The target is a DUF3127 domain-containing protein from Bacteroidota: MDIAGKIIQILPEVGGQSAKGPWKKQEFIIETQEQFPKKVCLSNWNDKVVLTQAMIGSDVQASINLESREYNGRWYTEIRVWKMESMASGSSSSQQMPPPPTDIPPLSEETDLDDMPF

The starting design is a helical minibinder of 72 residues: SELLELIEEFEGASEKEQQEMVDELMAAAFDEDDLPEIIKGHFITQLGRGYQNGDNAILREAVRDAKAILRS

A model of the two together, with the target as the first chain:
Amino acid sequence: MDIAGKIIQILPEVGGQSAKGPWKKQEFIIETQEQFPKKVCLSNWNDKVVLTQAMIGSDVQASINLESREYNGRWYTEIRVWKMESMASGSSSSQQMPPPPTDIPPLSEETDLDDMPF
Amino acid sequence: SELLELIEEFEGASEKEQQEMVDELMAAAFDEDDLPEIIKGHFITQLGRGYQNGDNAILREAVRDAKAILRS
Repeated sequence: MDIAGKIIQILPEVGGQSAKGPWKKQEFIIETQEQFPKKVCLSNWNDKVVLTQAMIGSDVQASINLESREYNGRWYTEIRVWKMESMASGSSSSQQMPPPPTDIPPLSEETDLDDMPF
Repeated sequence: SELLELIEEFEGASEKEQQEMVDELMAAAFDEDDLPEIIKGHFITQLGRGYQNGDNAILREAVRDAKAILRS
């Protein structure tokens, strides 16, 4: 699942050590570019994607995993990013349409397009 | 569990001690196999924010919720 917007804020990182090693989590806010813009808080775990202060103001497309769970009558929702591309650099290259090949590619194209595990 | 033991120590601690326990709680929560991953993430985030803001009410609420989930 994908969401697009402008990074407007990067929140303070939280992190620590565990028996399984160091860990960190950093949330950031994107604003959608709709008639009525909405703010969405995304989670970046263990530097899964690059987040820097210089990226504030950048338009991005983020691939996200949405999950909610209920406990004690309260719903907990997380929007976890696992891939992100800059639209400023991607406006010239975010169209991932390959150039026309000189030959027809071999079969198996059907399996090549399932790029959303989960 | 280790997390439950730390939670019980936290509940008897002073507010200053509660702030000092945040790193241990986060580490124990991250390693806790009995917490679902989304709940670990929420708990760890709330602990970090309670520490960053010096807000023990956030810490106590997060600990209370985690304890209830672990005992269910």

The site spans several target strands and loops. It offers aromatic side chains, including W23, W45, Y71, Y76 and F118, among charged ones such as K20, K25, R69 and E78. Nothing here is measured in a lab: the structures are predicted, and each effect is judged from the computed interface. Every mutant is built on and compared with the baseline, the best design so far.

D31S+I39V underperforms the starting design in silico. It removes a charge from binder helix 2 and a methyl group from helix 3, but neither design settles reliably on the target, so contacts cannot explain the difference.

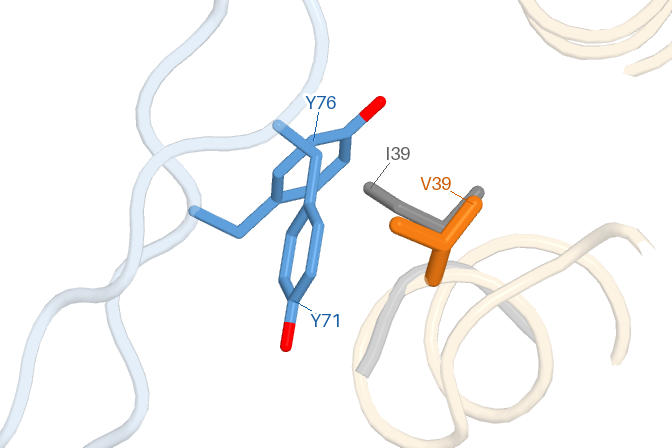
I39V near target Y71 and Y76, with the old binder laid onto the new pose, the old side chain gray, the new one orange and target residues blue. In every panel, a dashed line is a polar contact in that particular model; only those that persist from model to model count as bonds in the text.

F30Y+D65E outperforms the start and becomes the baseline. The binder now has a defined position. Y30 rests against target W23 and W45 and hydrogen bonds to N46, while E65, on helix 4, forms a salt bridge with target R74. The added hydroxyl, the longer acid or both could be responsible.

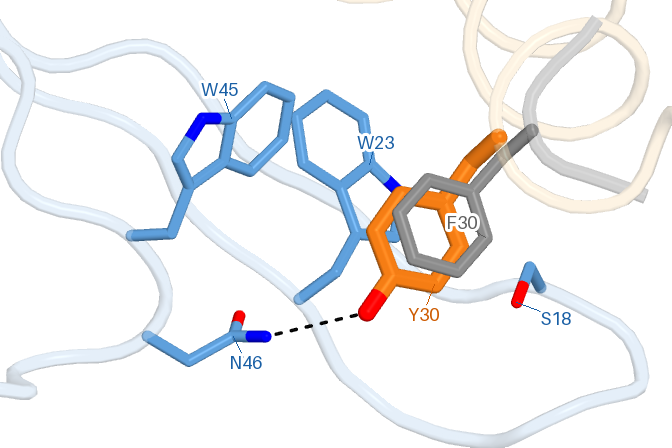
F30Y beside target S18, W23, W45 and N46.

Q52R, on helix 3, also outperforms the baseline and is kept. Glutamine only grazes target P12, E13 and V14, whereas arginine lies against P12. Its positive charge may suit the nearby E13, although no salt bridge appears.

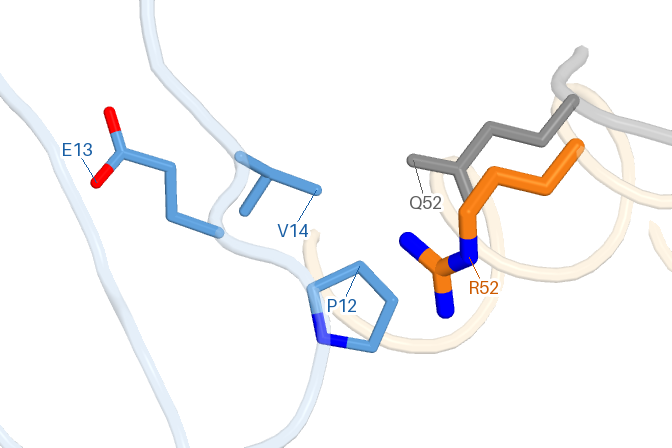
Q52R beside target P12, E13 and V14.

With R52Y, the design underperforms. Tyrosine still meets target P12 and even hydrogen bonds to the backbone of E13. The contacts do not explain the decline, which may reflect the lost charge.

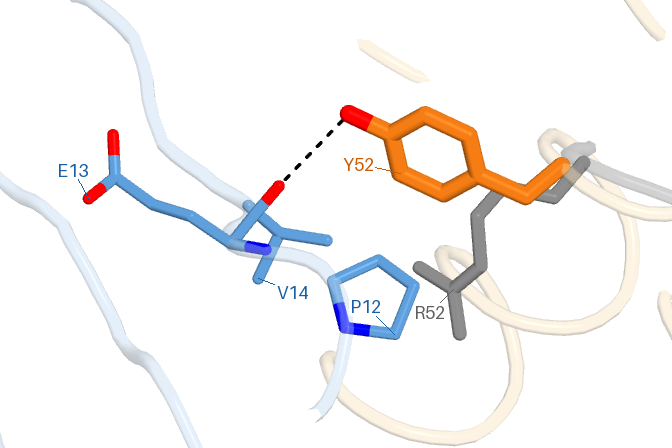
R52Y beside target P12, E13 and V14.

Y30L+I39M underperforms by a wide margin. Leucine keeps both target tryptophans and adds S18, but the binder's neighboring D31 loses its hydrogen bonds to target S18 and the K20 backbone. On helix 3, I39 touches target Y71 and Y76, while methionine retains only Y76. Either disturbance could account for the drop.

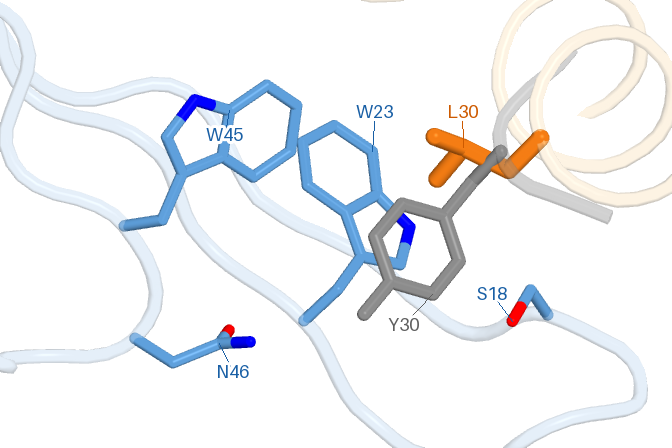
Y30L with target S18, W23, W45 and N46.

Y30T+I69W underperforms heavily, leaving the binder without a dependable placement. Threonine is probably too small to cover target W23 and W45, and tryptophan may be too bulky where I69, on helix 4, meets target Y71 and Y76. Their effects cannot be separated.

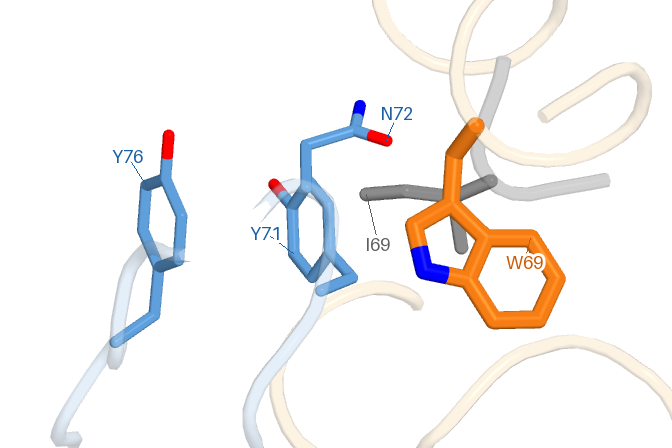
I69W with target Y71, N72 and Y76.

D33N+I69V underperforms the baseline. In the binder loop before helix 3, D33's salt bridge to target K20 becomes a hydrogen bond from neutral asparagine. The shorter V69 keeps target Y71 but loses Y76. Both changes plausibly cost something.

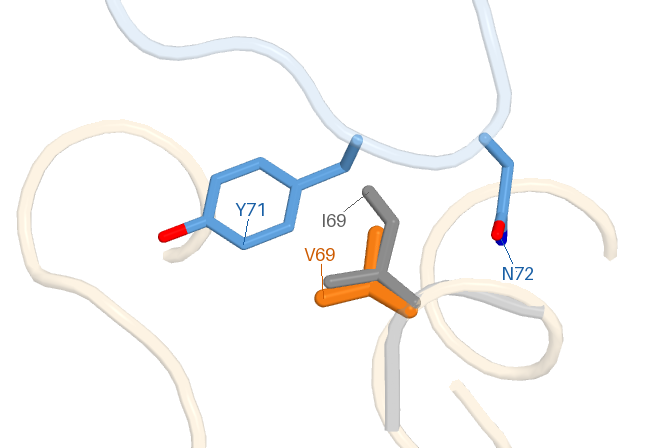
I69V near target Y71 and N72, with the old binder laid onto the new pose.

I39V, now on its own, underperforms. Valine touches target R69 instead of Y71 and Y76, while binder P36 and I69 lose contact with Y71 and Y76, respectively. New contacts from binder I38 and A68 apparently do not compensate. A single methyl group can rearrange a whole patch.

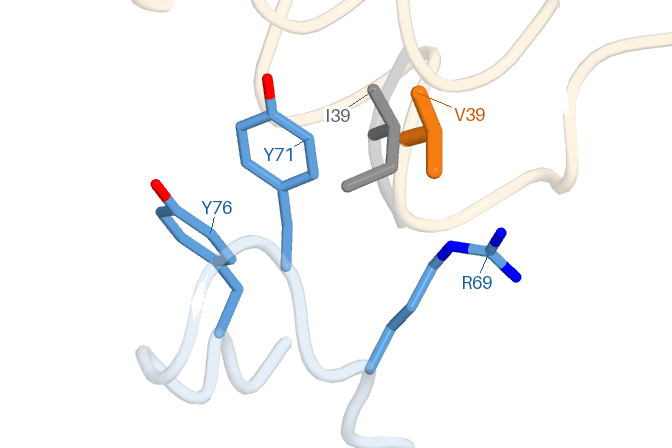
I39V among target R69, Y71 and Y76.

The I69D mutant underperforms sharply. Aspartate stays against target Y71 and loses Y76, as valine does. The larger penalty therefore probably comes from placing a negative charge, which prefers water, against an aromatic surface.

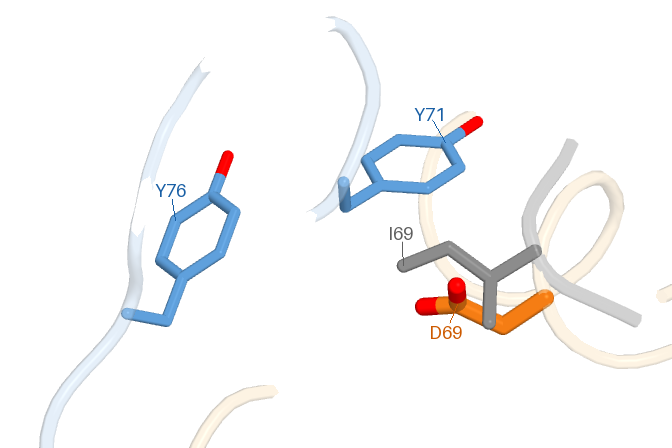
I69D beside target Y71 and Y76.

G41S, in helix 3, outperforms the baseline and is carried forward. Glycine offers only a backbone hydrogen bond to target K25. Serine keeps that and adds side-chain hydrogen bonds to target K25 and E78. A small hydroxyl seems well suited to this charged pair, even though binder M26 loses touch with target V14.

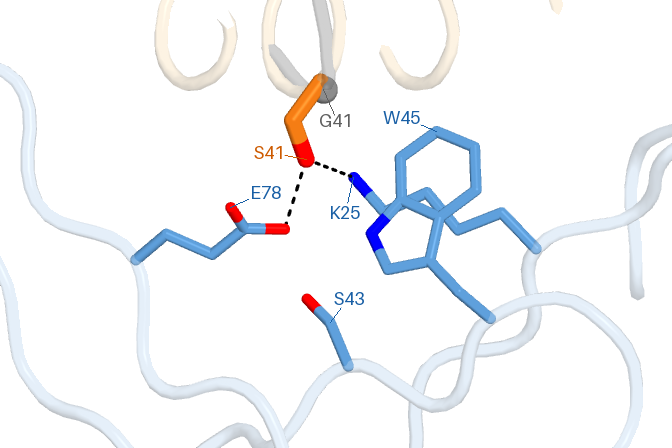
G41S among target K25, S43, W45 and E78.

D31N+G48A underperforms by a large amount. Asparagine preserves the hydrogen bonds to target S18 and the K20 backbone, but gives up the one to the A19 backbone, along with a negative charge near the lysine. On helix 3, alanine presses on target V14, which glycine only skims. Lost charge or crowding could be the cause.

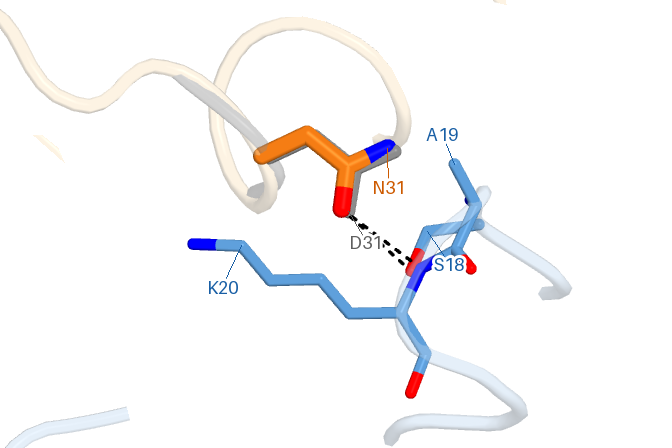
D31N beside target S18, A19 and K20.

With A27L+E65Y, the design underperforms severely and its position becomes uncertain. In the baseline, A27 on helix 2 sits against target S18, where leucine may not fit. E65 makes a salt bridge with target R74 and a hydrogen bond to Y76, and tyrosine cannot replace its charge.

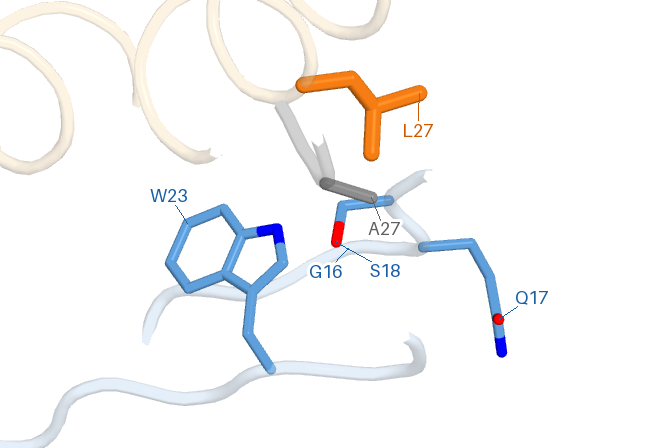
A27L with target G16, Q17, S18 and W23.

D33E+I38L strongly underperforms, conservative as it looks. Glutamate retains the salt bridge to target K20, although binder D31 no longer lies against that lysine. On helix 3, leucine keeps target E67, S68 and Y76 but trades R69 for T77 and E78. These shifts do not obviously explain so large a drop.

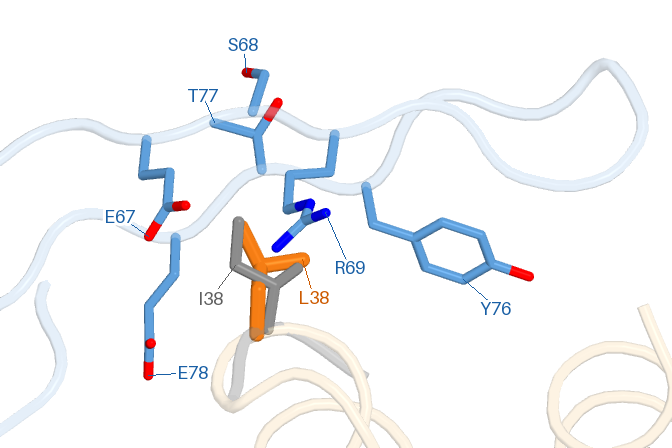
I38L among target E67, S68, R69, Y76, T77 and E78.

E37Y+I39H outperforms the baseline and replaces it. E37 hardly reaches target R80, whereas tyrosine hydrogen bonds to target W45 and nestles against W45, E78 and F118. Histidine keeps target Y76 and exchanges Y71 for contact and a hydrogen bond with R69. Filling the space at binder position 37 is an appealing explanation, but neither substitution is tested alone.

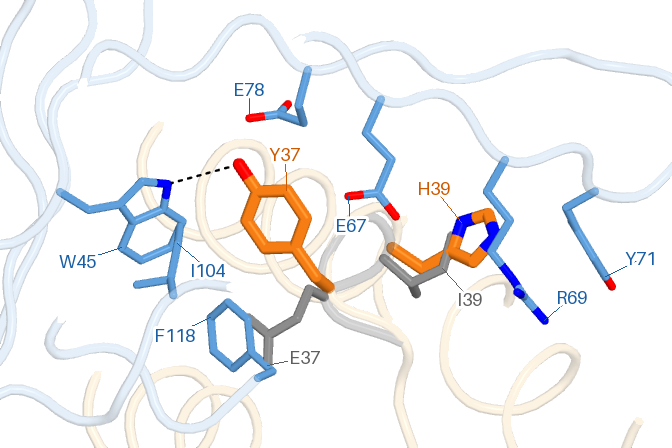
E37Y+I39H near target W45, E67, R69, Y71, E78, I104 and F118, with the old binder laid onto the new pose.

Y30L+D31Q underperforms drastically, and no reliable complex emerges. By now Y30 touches target W23, W45, P117 and F118 and hydrogen bonds to N46, while D31 engages target S18, A19 and K20. Losing the ring, its hydroxyl and the adjacent charge together likely undoes this network.

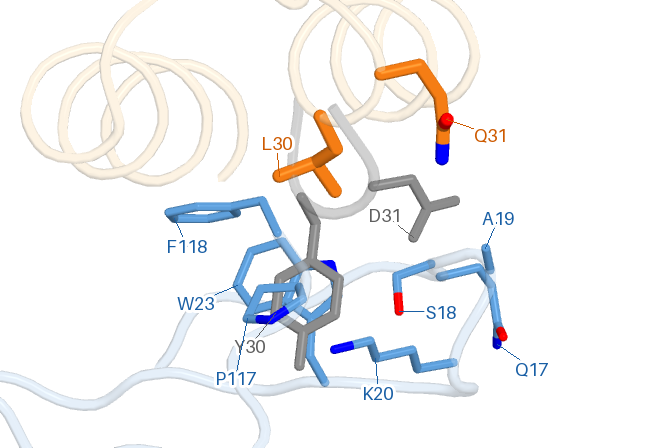
Y30L+D31Q with target Q17, S18, A19, K20, W23, P117 and F118.

I38V+L47M, both on helix 3, outperforms the baseline and is retained. Valine touches the same target residues as isoleucine (E67, S68, R69, Y76 and E78), and position 47 has no consistent target contact before or after. The benefit may be indirect: binder Y30 gains a hydrogen bond to the backbone of target D115, and binder I44 takes over from S41 against target W45.

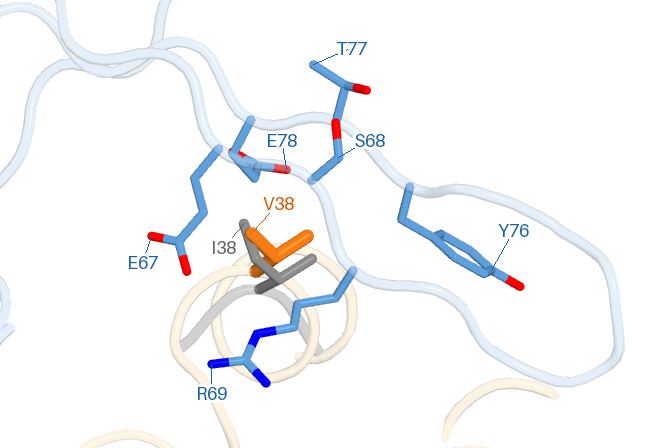
I38V among target E67, S68, R69, Y76, T77 and E78.

M26F, on helix 2, underperforms by a long way. Phenylalanine keeps methionine's contact with target W23 and adds V14, so lost contacts are not the explanation. The rigid ring may simply fit less well than a flexible chain.

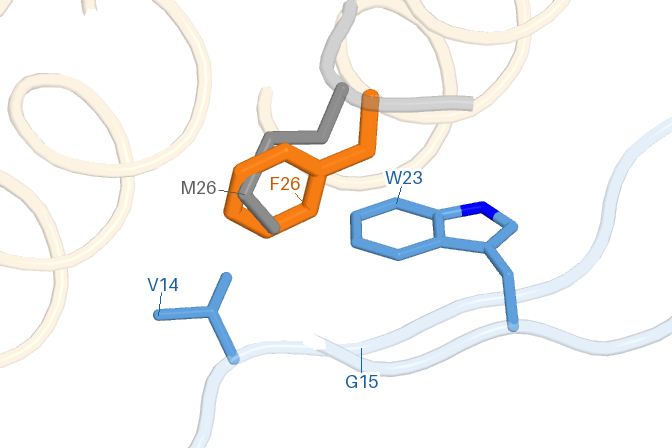
M26F beside target V14, G15 and W23.

The best design overall carries F30Y+E37Y+I38V+I39H+G41S+L47M+Q52R+D65E. It far outperforms the start in silico and has a confidently predicted interface.

Its sequence is: SELLELIEEFEGASEKEQQEMVDELMAAAYDEDDLPYVHKSHFITQMGRGYRNGDNAILREAVREAKAILRS

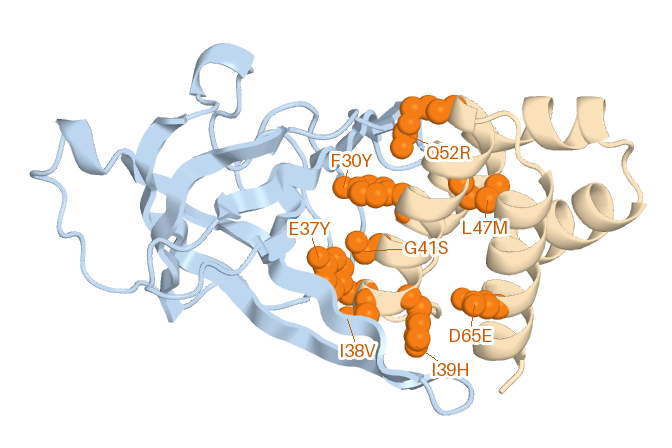
The final complex, with the target pale blue, the binder pale orange and side chains that differ from the start as orange spheres.

For this target, the predictions favor a binder that combines aromatic packing with well-placed hydrogen bonds. Tyrosines at binder positions 30 and 37 together cover target W23, W45 and F118. Aspartates at 31 and 33 engage the target stretch from S18 to K20, serine at 41 links target K25 and E78, and arginine at 52 rests on target P12. Of the retained substitutions, only G41S and Q52R are shown to help individually.

Around target R69, Y71 and Y76, the favored binder has a compact valine at 38, histidine at 39, glutamate at 65 and a hydrophobic isoleucine at 69. The predictions argue against aspartate at binder position 69, valine at 39, tyrosine at 52 and phenylalanine in place of M26. Replacing Y30, D31 or D33, or enlarging A27 or G48, also looks risky, though that evidence comes only from paired substitutions. Extra contacts alone do not guarantee better predicted binding, since shape and charge appear to matter as well.